Mutational analysis of a nanobody designed against Cmr5

The target is Cmr5, a bacterial protein associated with type III-B CRISPR systems. The site is a mostly helical surface with hydrophobic side chains bordered by charged ones.

Target sequence: MQTQDQKRAKDAYDKVKELSPDRQSKFKTLALKFPSMVLQCGVLQGLAFQQKENKGIFSELDDWLCNKSDLAWGGIQRKNIVDRLCDKKMDISRYRLITREAVAYGTWLKRAAEVLLREVRTEN

Starting nanobody (VHH): EVQLVESGGGLVQAGGSLRLSCAASGSILSDDIIGWYRQAPGKQRVVVASIIVGGLTYYSNSVKGRFTISRDNAKNTVYLQMNSLKPEDTAVYYCWLLRNGRGDYWGQGTQVTVSS

Here is the predicted structure of the unmutated complex.
């Protein structure tokens, strides 16, 4: 039996394992920062920042939150996570659940990068 | 916090097997990542194998199919079974643990030498 945390970990490891070399440095840099970015600035601002970063972590975050997590989306579908968070049907309870899920999954992306990309130099 | 002590290294002929052990002091938490790195002379440390939460395992491509990582929670010990050893496997092998919010813990390393 797999817990949600086991599912997050497996998905993050699989995605980081398959990163093309040209994505590794920026992916690592942004993955290391993302959980604290959400905690400091909120999930919408954290994800919107990531969305603007080519070759970053946005597509992995978007895929997990929209397609692979157990979050219920109801009538908010067929758009990326940032657009979903801005939808007029979004409510505070769902927003809080998405925030916790983004931090939980993002923490596993960070940890997978720390393990699999250890010797990759970060950008700044 | 956590101390890691490796054992089981040594000299072995190519094609042979070794089993490394890593005894952990203190508790291994359910979300700890624990495993093995190796460092060949003059090279950087690279991950060999790890166990993630729930017993999920990861192997580098160079060892997949030959090495098996396992864990005995009752003994607080992690093992690396190394089969079909090659001279390229010669390295210092480090037991390693990553704890969320705390960072890395490393053992002192155990030498594995594979002669041709």
């Amino acid at each position: 039996m797999q817990t949600q945390d086991q599912k997050r970990a497996k998905d993050a490891y699989d995605k980081v394992k398959e990163l093309s070399p040209d994505r590794q440095s920026k992916f690592k840099t942004l993955a290391l920062k993302f959980p604290s970015m959400v905690l400091q600035c909120g999930v919408l601002q954290g994800l919107a920042f990531q969305q603007k970063e080519n070759k970053g972590i946005f597509s992995e975050l978007d895929d997990w939150l929209c397609n692979k997590s157990d979050l219920a989306w109801g009538g908010i579908q067929r758009k990326n996570i940032v657009d979903r968070l801005c939808d007029k049907k979004m409510d505070i309870s769902r927003y809080r659940l998405i925030t916790r899920e983004a931090v939980a999954y993002g923490t596993w992306l960070k940890r997978a990068a720390e393990v699999l990309l250890r010797e990759v130099r970060t950008e700044n | 916090e956590v101390q890691l002590v490796e054992s089981g290294g040594g000299l072995v002929q190519a094609g042979g097997s070794l089993r490394l052990s890593c005894a952990a002091s203190g508790s291994i938490l359910s979300d700890d990542i624990i495993g093995w790195y190796r460092q060949a002379p003059g090279k950087q440390r690279v991950v060999v194998a790890s166990i993630i939460v729930g017993g999920l395992t990861y192997y580098s491509n160079s060892v997949k199919g030959r090495f098996t990582i396992s864990r005995d929670n009752a003994k607080n010990t992690v093992y690396l079974q190394m089969n079909s050893l090659k001279p390229e496997d010669t390295a210092v092998y480090y037991c390693w643990l990553l704890r969320n919010g705390r960072g890395d813990y490393w053992g002192q390393g155990t030498q594995v030498t594979v002669s041709s």

All structures and binding changes here are computational predictions, not observations. Numbering is sequential along each chain and follows no antibody scheme. Mutations are in the binder, and each mutant is compared with the baseline, the best design so far.

W96M+D104E alters CDR3, where Trp96 rests against target Val115 and Asp104 forms a salt bridge with target Arg118. The modeled complex suggests that the pair tightens binding, and it becomes the baseline. Met96 only grazes Val115, Glu104 keeps the bridge, and binder Tyr37 loses its hydrogen bond to Arg118. These contacts do not explain the gain.

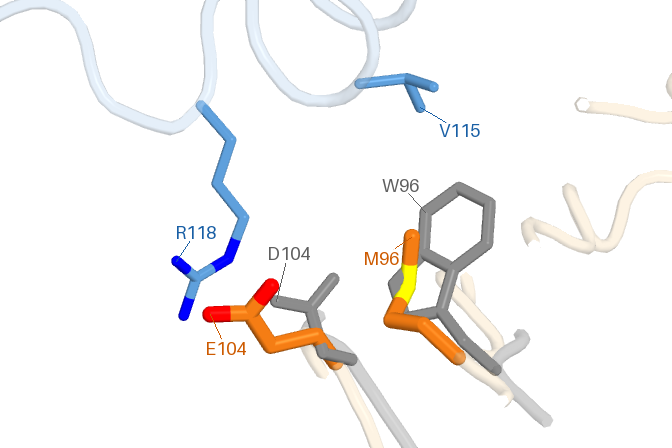
W96M+D104E beside target Val115 and Arg118, with old side chains gray, new ones orange and target residues blue. Dashes in these pictures mark polar contacts in a single prediction; the text counts only contacts that most of the models share.

I52W+V53I changes CDR2, where Ile52 contacts target Ala9, Tyr13 and Trp108, and Val53 contacts target Gln6 and Trp108. The pair pushes predicted binding sharply upward and is carried forward. Both positions keep their partners, while Trp52 adds target Ala112 and Val115 and Ile53 adds target Asp5. Binder Val47 loses contact with target Leu116. The larger side chains probably cover this mostly hydrophobic patch more completely.

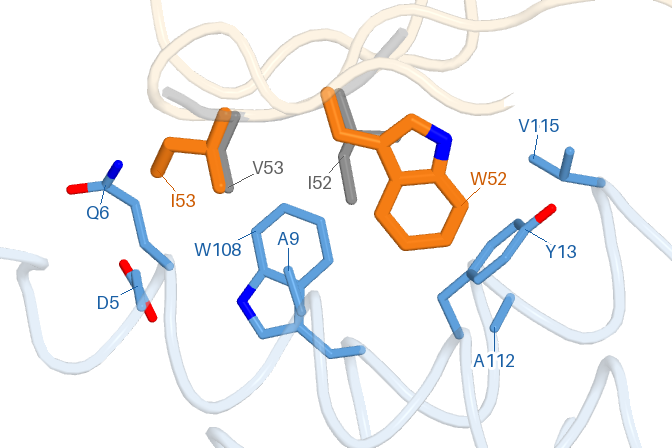
I52W+V53I with target Asp5, Tyr13, Trp108, Ala112 and Val115.

W52I+E104D reverts Trp52, which spans that patch, and Glu104, which pairs with target Arg118. For this binder, the combination is predicted to hinder binding greatly. Ile52 no longer reaches target Ala112 or Val115, although binder Tyr58 gains target Lys17 and Leu116. Because Asp104 retains the salt bridge, the missing indole ring is the likelier cause.

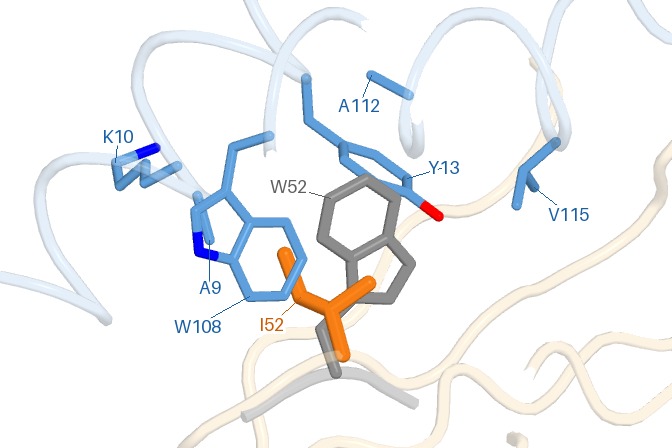
W52I with target Ala9, Tyr13, Trp108, Ala112 and Val115.

L56E+N100I replaces CDR2 Leu56, which brushes target Gln2, Gln6, Ala9 and Lys10, and CDR3 Asn100, which brushes target Thr107 and Arg111. Following these mutations, predicted binding is much reduced. The mutant cannot be placed reliably on the target, and such light original contacts offer little explanation.

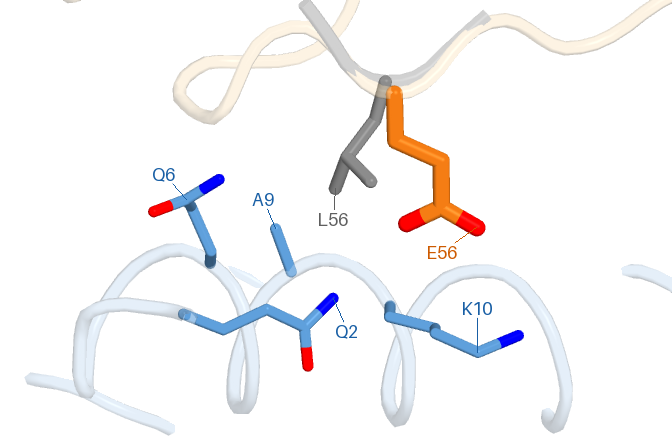
L56E overlaid on the baseline pose near target Gln2, Gln6, Ala9 and Lys10.

W52I+Y58D removes two CDR2 rings, Trp52 on the hydrophobic patch and Tyr58 on target Tyr13. This mutant is expected to bind less tightly than the baseline. Ile52 retains only target Tyr13 and Trp108. Asp58 still touches Tyr13 and forms a salt bridge with target Lys17. The backbones of binder Gly54 and Tyr59 gain hydrogen bonds to target Gln6 and Lys17, respectively, and binder Val47 regains target Leu116. These additions may partly offset the lost tryptophan.

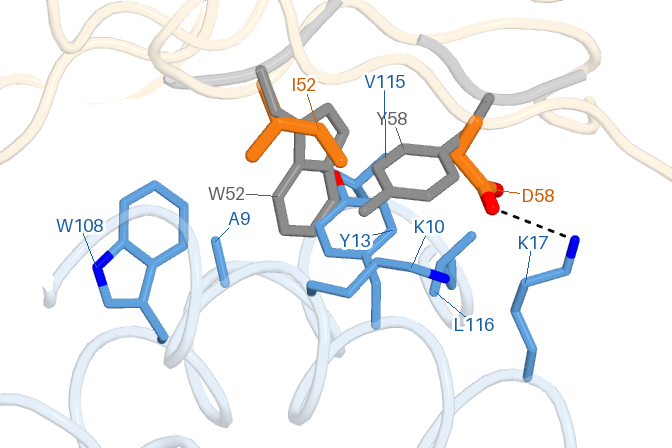
W52I+Y58D with target Tyr13, Lys17, Trp108 and Leu116.

D31T+Y58R changes CDR1 Asp31, whose backbone hydrogen-bonds to target Arg111, and Tyr58, which lies against target Tyr13. The model suggests that the pair loosens binding greatly, leaving no dependable pose. Arginine may be repelled by nearby target Lys10 and Lys17, though its effect is not isolated.

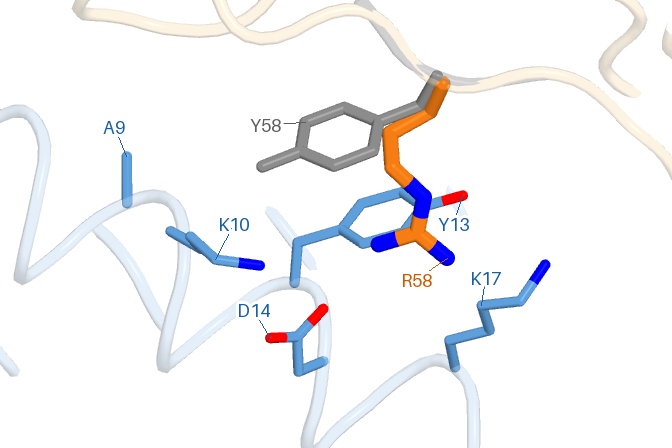
Y58R overlaid on the baseline pose near target Lys10, Tyr13 and Lys17.

D31Y+L98D alters two residues whose backbones hydrogen-bond to target Arg111; Leu98, in CDR3, also leans against target Arg111 and Glu114. The pair pushes computed binding steeply downward, and the new contacts are uncertain. Repulsion between binder Asp98 and target Glu114 is plausible, as is a poor fit for the bulky tyrosine.

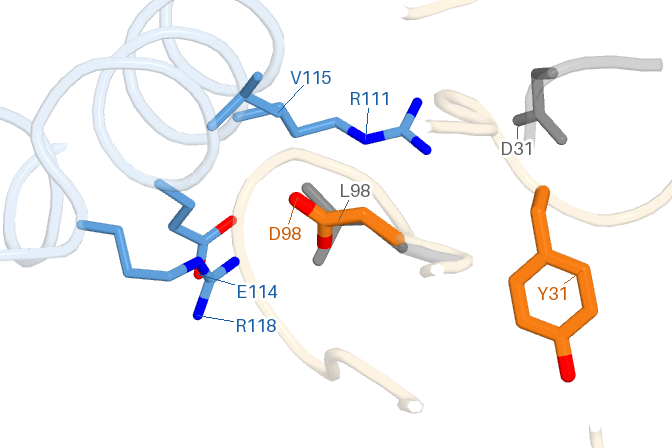
D31Y+L98D overlaid on the baseline pose near target Arg111 and Glu114.

Y59H+N100F changes CDR2 Tyr59, in marginal contact with target Tyr13 and Lys17, and Asn100, at the edge of target Thr107 and Arg111. For this binder, the pair is predicted to hinder binding severely. No reliable complex emerges, but phenylalanine may suit those polar neighbors less than asparagine does.

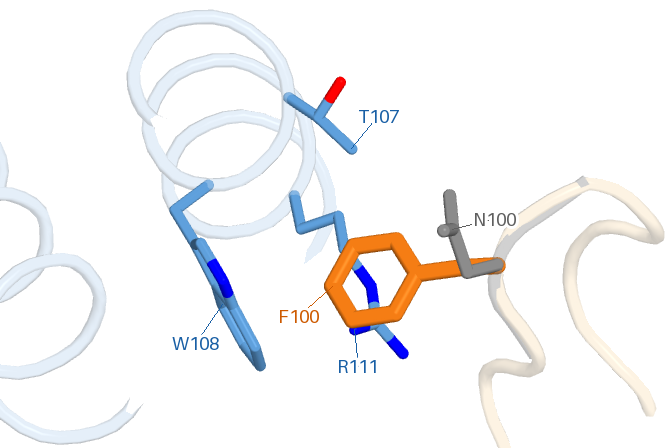
N100F overlaid on the baseline pose near target Thr107, Trp108 and Arg111.

D32Y+G54R replaces CDR1 Asp32, which grazes target Arg111, and CDR2 Gly54, which grazes target Gln6. Following these mutations, modeled binding is greatly reduced and the binder's placement is unclear. Losing a negative charge near Arg111, or glycine's backbone freedom, could be responsible.

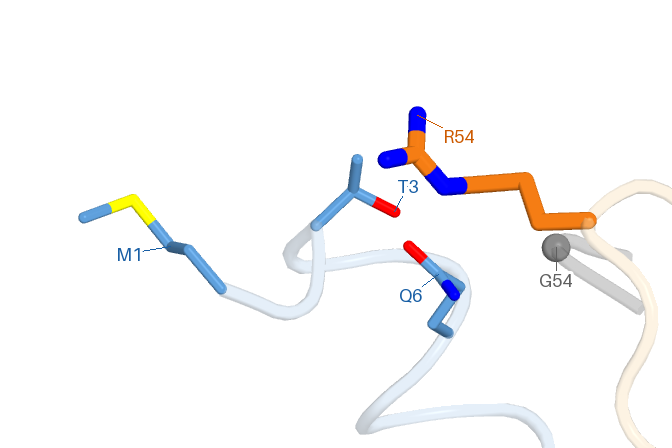
G54R overlaid on the baseline pose near target Met1, Thr3 and Gln6.

W52I+M96W reverts Trp52 on the hydrophobic patch and Met96, which scarcely reaches target Val115. The mutant is expected to bind far less tightly than the baseline. Trp96 again rests on Val115 and binder Tyr58 gains target Leu116, but Ile52 holds only target Tyr13. A tryptophan at position 96 apparently cannot substitute for one at 52.

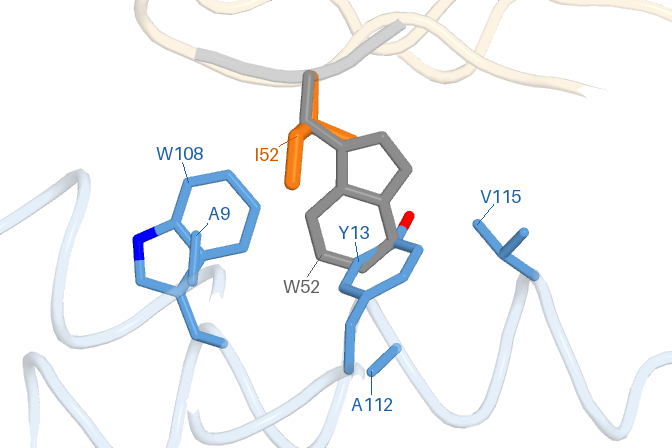
W52I beside target Ala9, Tyr13, Trp108, Ala112 and Val115.

D32R+L98I changes Asp32, lightly touching target Arg111, and Leu98, set against target Arg111 and Glu114. The pair pushes predicted binding far downward, with no trustworthy pose. The new arginine may repel Arg111, and the β-branched isoleucine may disturb the backbone hydrogen bond at position 98.

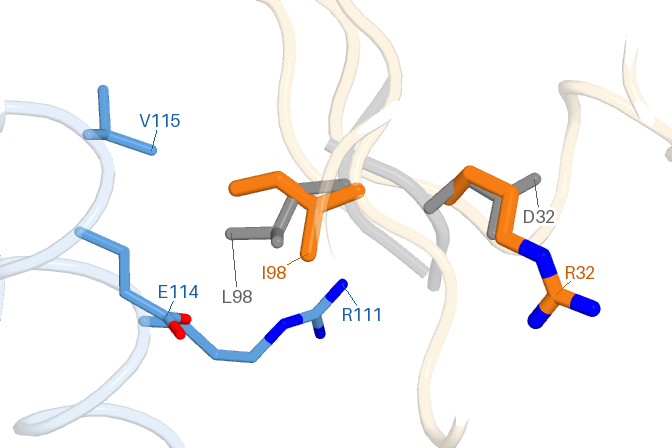
D32R+L98I overlaid on the baseline pose near target Arg111, Glu114 and Val115.

D32N+Y58R neutralizes Asp32 beside target Arg111 and replaces the Tyr58 ring on target Tyr13. For this binder, the combination is predicted to hinder binding strongly. The geometry is unresolved, but both mutations make the binder more positive, which probably suits this lysine- and arginine-bearing site poorly.

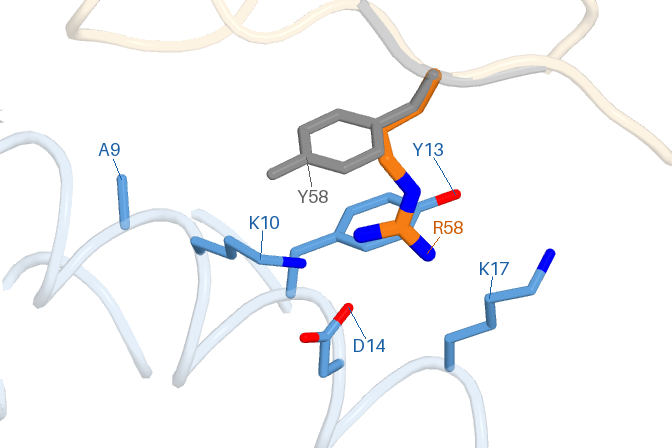
Y58R overlaid on the baseline pose beside target Lys10, Tyr13, Asp14 and Lys17.

I33V+N100L changes CDR1 Ile33, which contacts target Trp108, Arg111 and Val115, and Asn100, which skims target Thr107 and Arg111. Following these mutations, computed binding is much reduced and no pose is convincing. Valine may be too short to span those contacts, and position 100 again trades a polar group for a hydrophobic one.

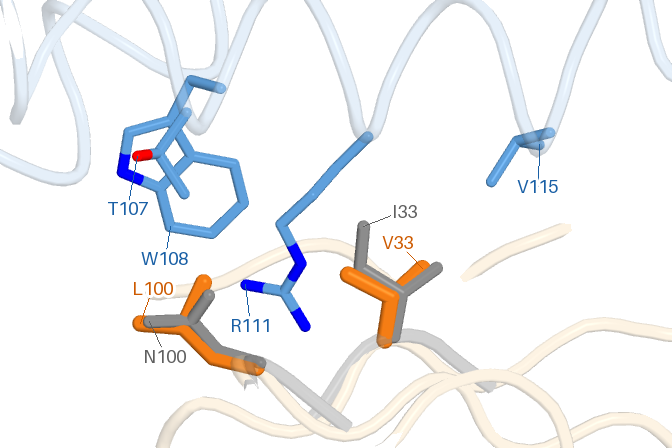
I33V+N100L overlaid on the baseline pose near target Thr107, Trp108, Arg111 and Val115.

I33L+L98G reshapes the same Ile33 and removes the Leu98 side chain from target Arg111 and Glu114. This mutant is expected to bind much less tightly than the baseline, and its contacts cannot be assigned. Leucine's different branching may fit poorly, or glycine may leave CDR3 too flexible.

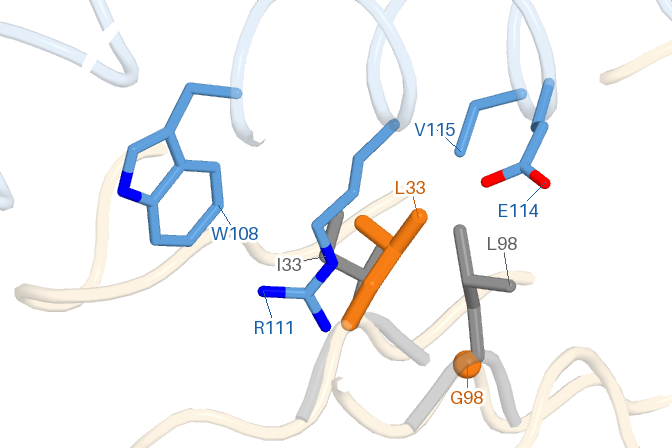
I33L+L98G overlaid on the baseline pose near target Trp108, Arg111, Glu114 and Val115.

Y58F+L98N removes the hydroxyl of Tyr58, on target Tyr13, and replaces Leu98, on target Arg111 and Glu114. The modeled complex suggests that the pair tightens binding, and it becomes the baseline. Phe58 stays on Tyr13, while Asn98 keeps the backbone bond and adds hydrogen bonds to Arg111 and Glu114. Binder Asp31 now rests on target Trp108 and binder Asn100 on target Arg111, although binder Glu104 sits near the like-charged Glu114. An amide both donates and accepts hydrogen bonds, so it probably suits these oppositely charged partners, but Phe58 may also contribute.

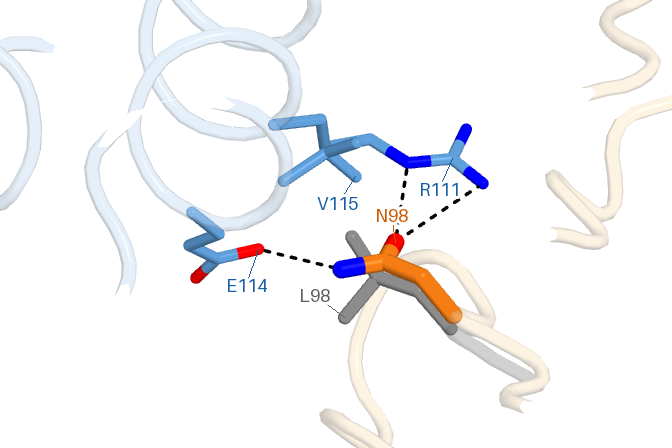
L98N with target Arg111, Glu114 and Val115.

F58L+N98E replaces the ring on target Tyr13 and the amide bonded to target Arg111 and Glu114. The pair pushes predicted binding sharply downward, leaving the placement uncertain. The new glutamate may be repelled by Glu114, and leucine may match Tyr13 less well than an aromatic ring does.

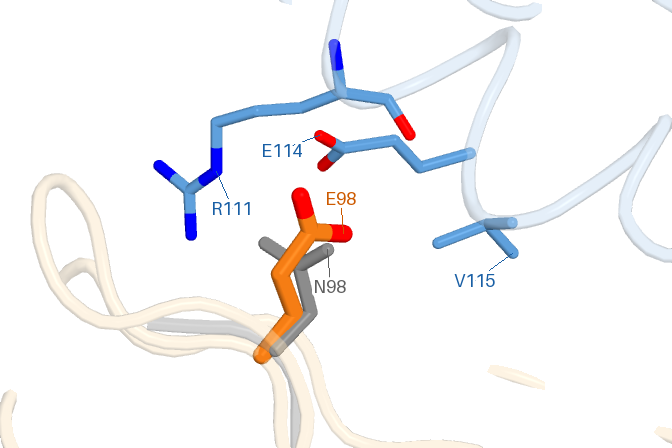
N98E overlaid on the baseline pose near target Arg111, Glu114 and Val115.

The best design overall carries I52W+V53I+Y58F+W96M+L98N+D104E. It is predicted to bind far better than the starting nanobody, and its interface is modeled with confidence.

Final sequence: EVQLVESGGGLVQAGGSLRLSCAASGSILSDDIIGWYRQAPGKQRVVVASIWIGGLTFYSNSVKGRFTISRDNAKNTVYLQMNSLKPEDTAVYYCMLNRNGRGEYWGQGTQVTVSS

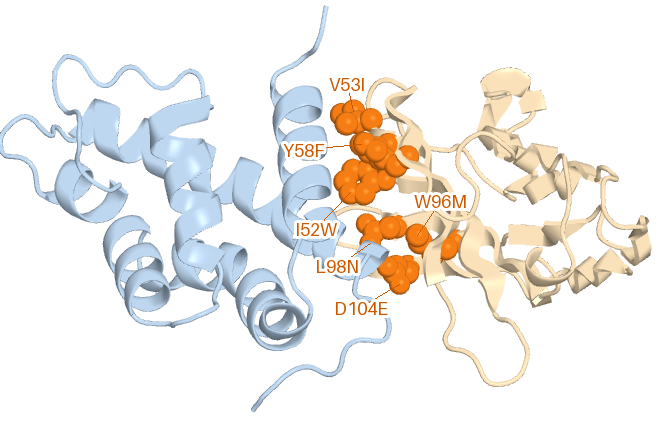
The final complex, with the target pale blue, the binder pale orange and side chains that differ from the start as orange spheres.

The predictions favor broad hydrophobic coverage from CDR2: Trp52 across target Ala9, Tyr13, Trp108, Ala112 and Val115, with Ile53 alongside and Phe58 on Tyr13. Binder Ile33 adds cover over target Trp108, Arg111 and Val115. At the charged border, they favor a neutral amide at binder position 98 bonding to target Arg111 and Glu114, a backbone bond from binder Asp31 to Arg111, and an acid at position 104 facing target Arg118, which framework Tyr37 and Trp106 also contact.

They disfavor returning binder position 52 to isoleucine, placing arginine at 58, an acid at 98 or a hydrophobic residue at 100, and replacing Asp31, Asp32 or Ile33. Because every mutant carries two mutations, these single-position preferences remain inferences.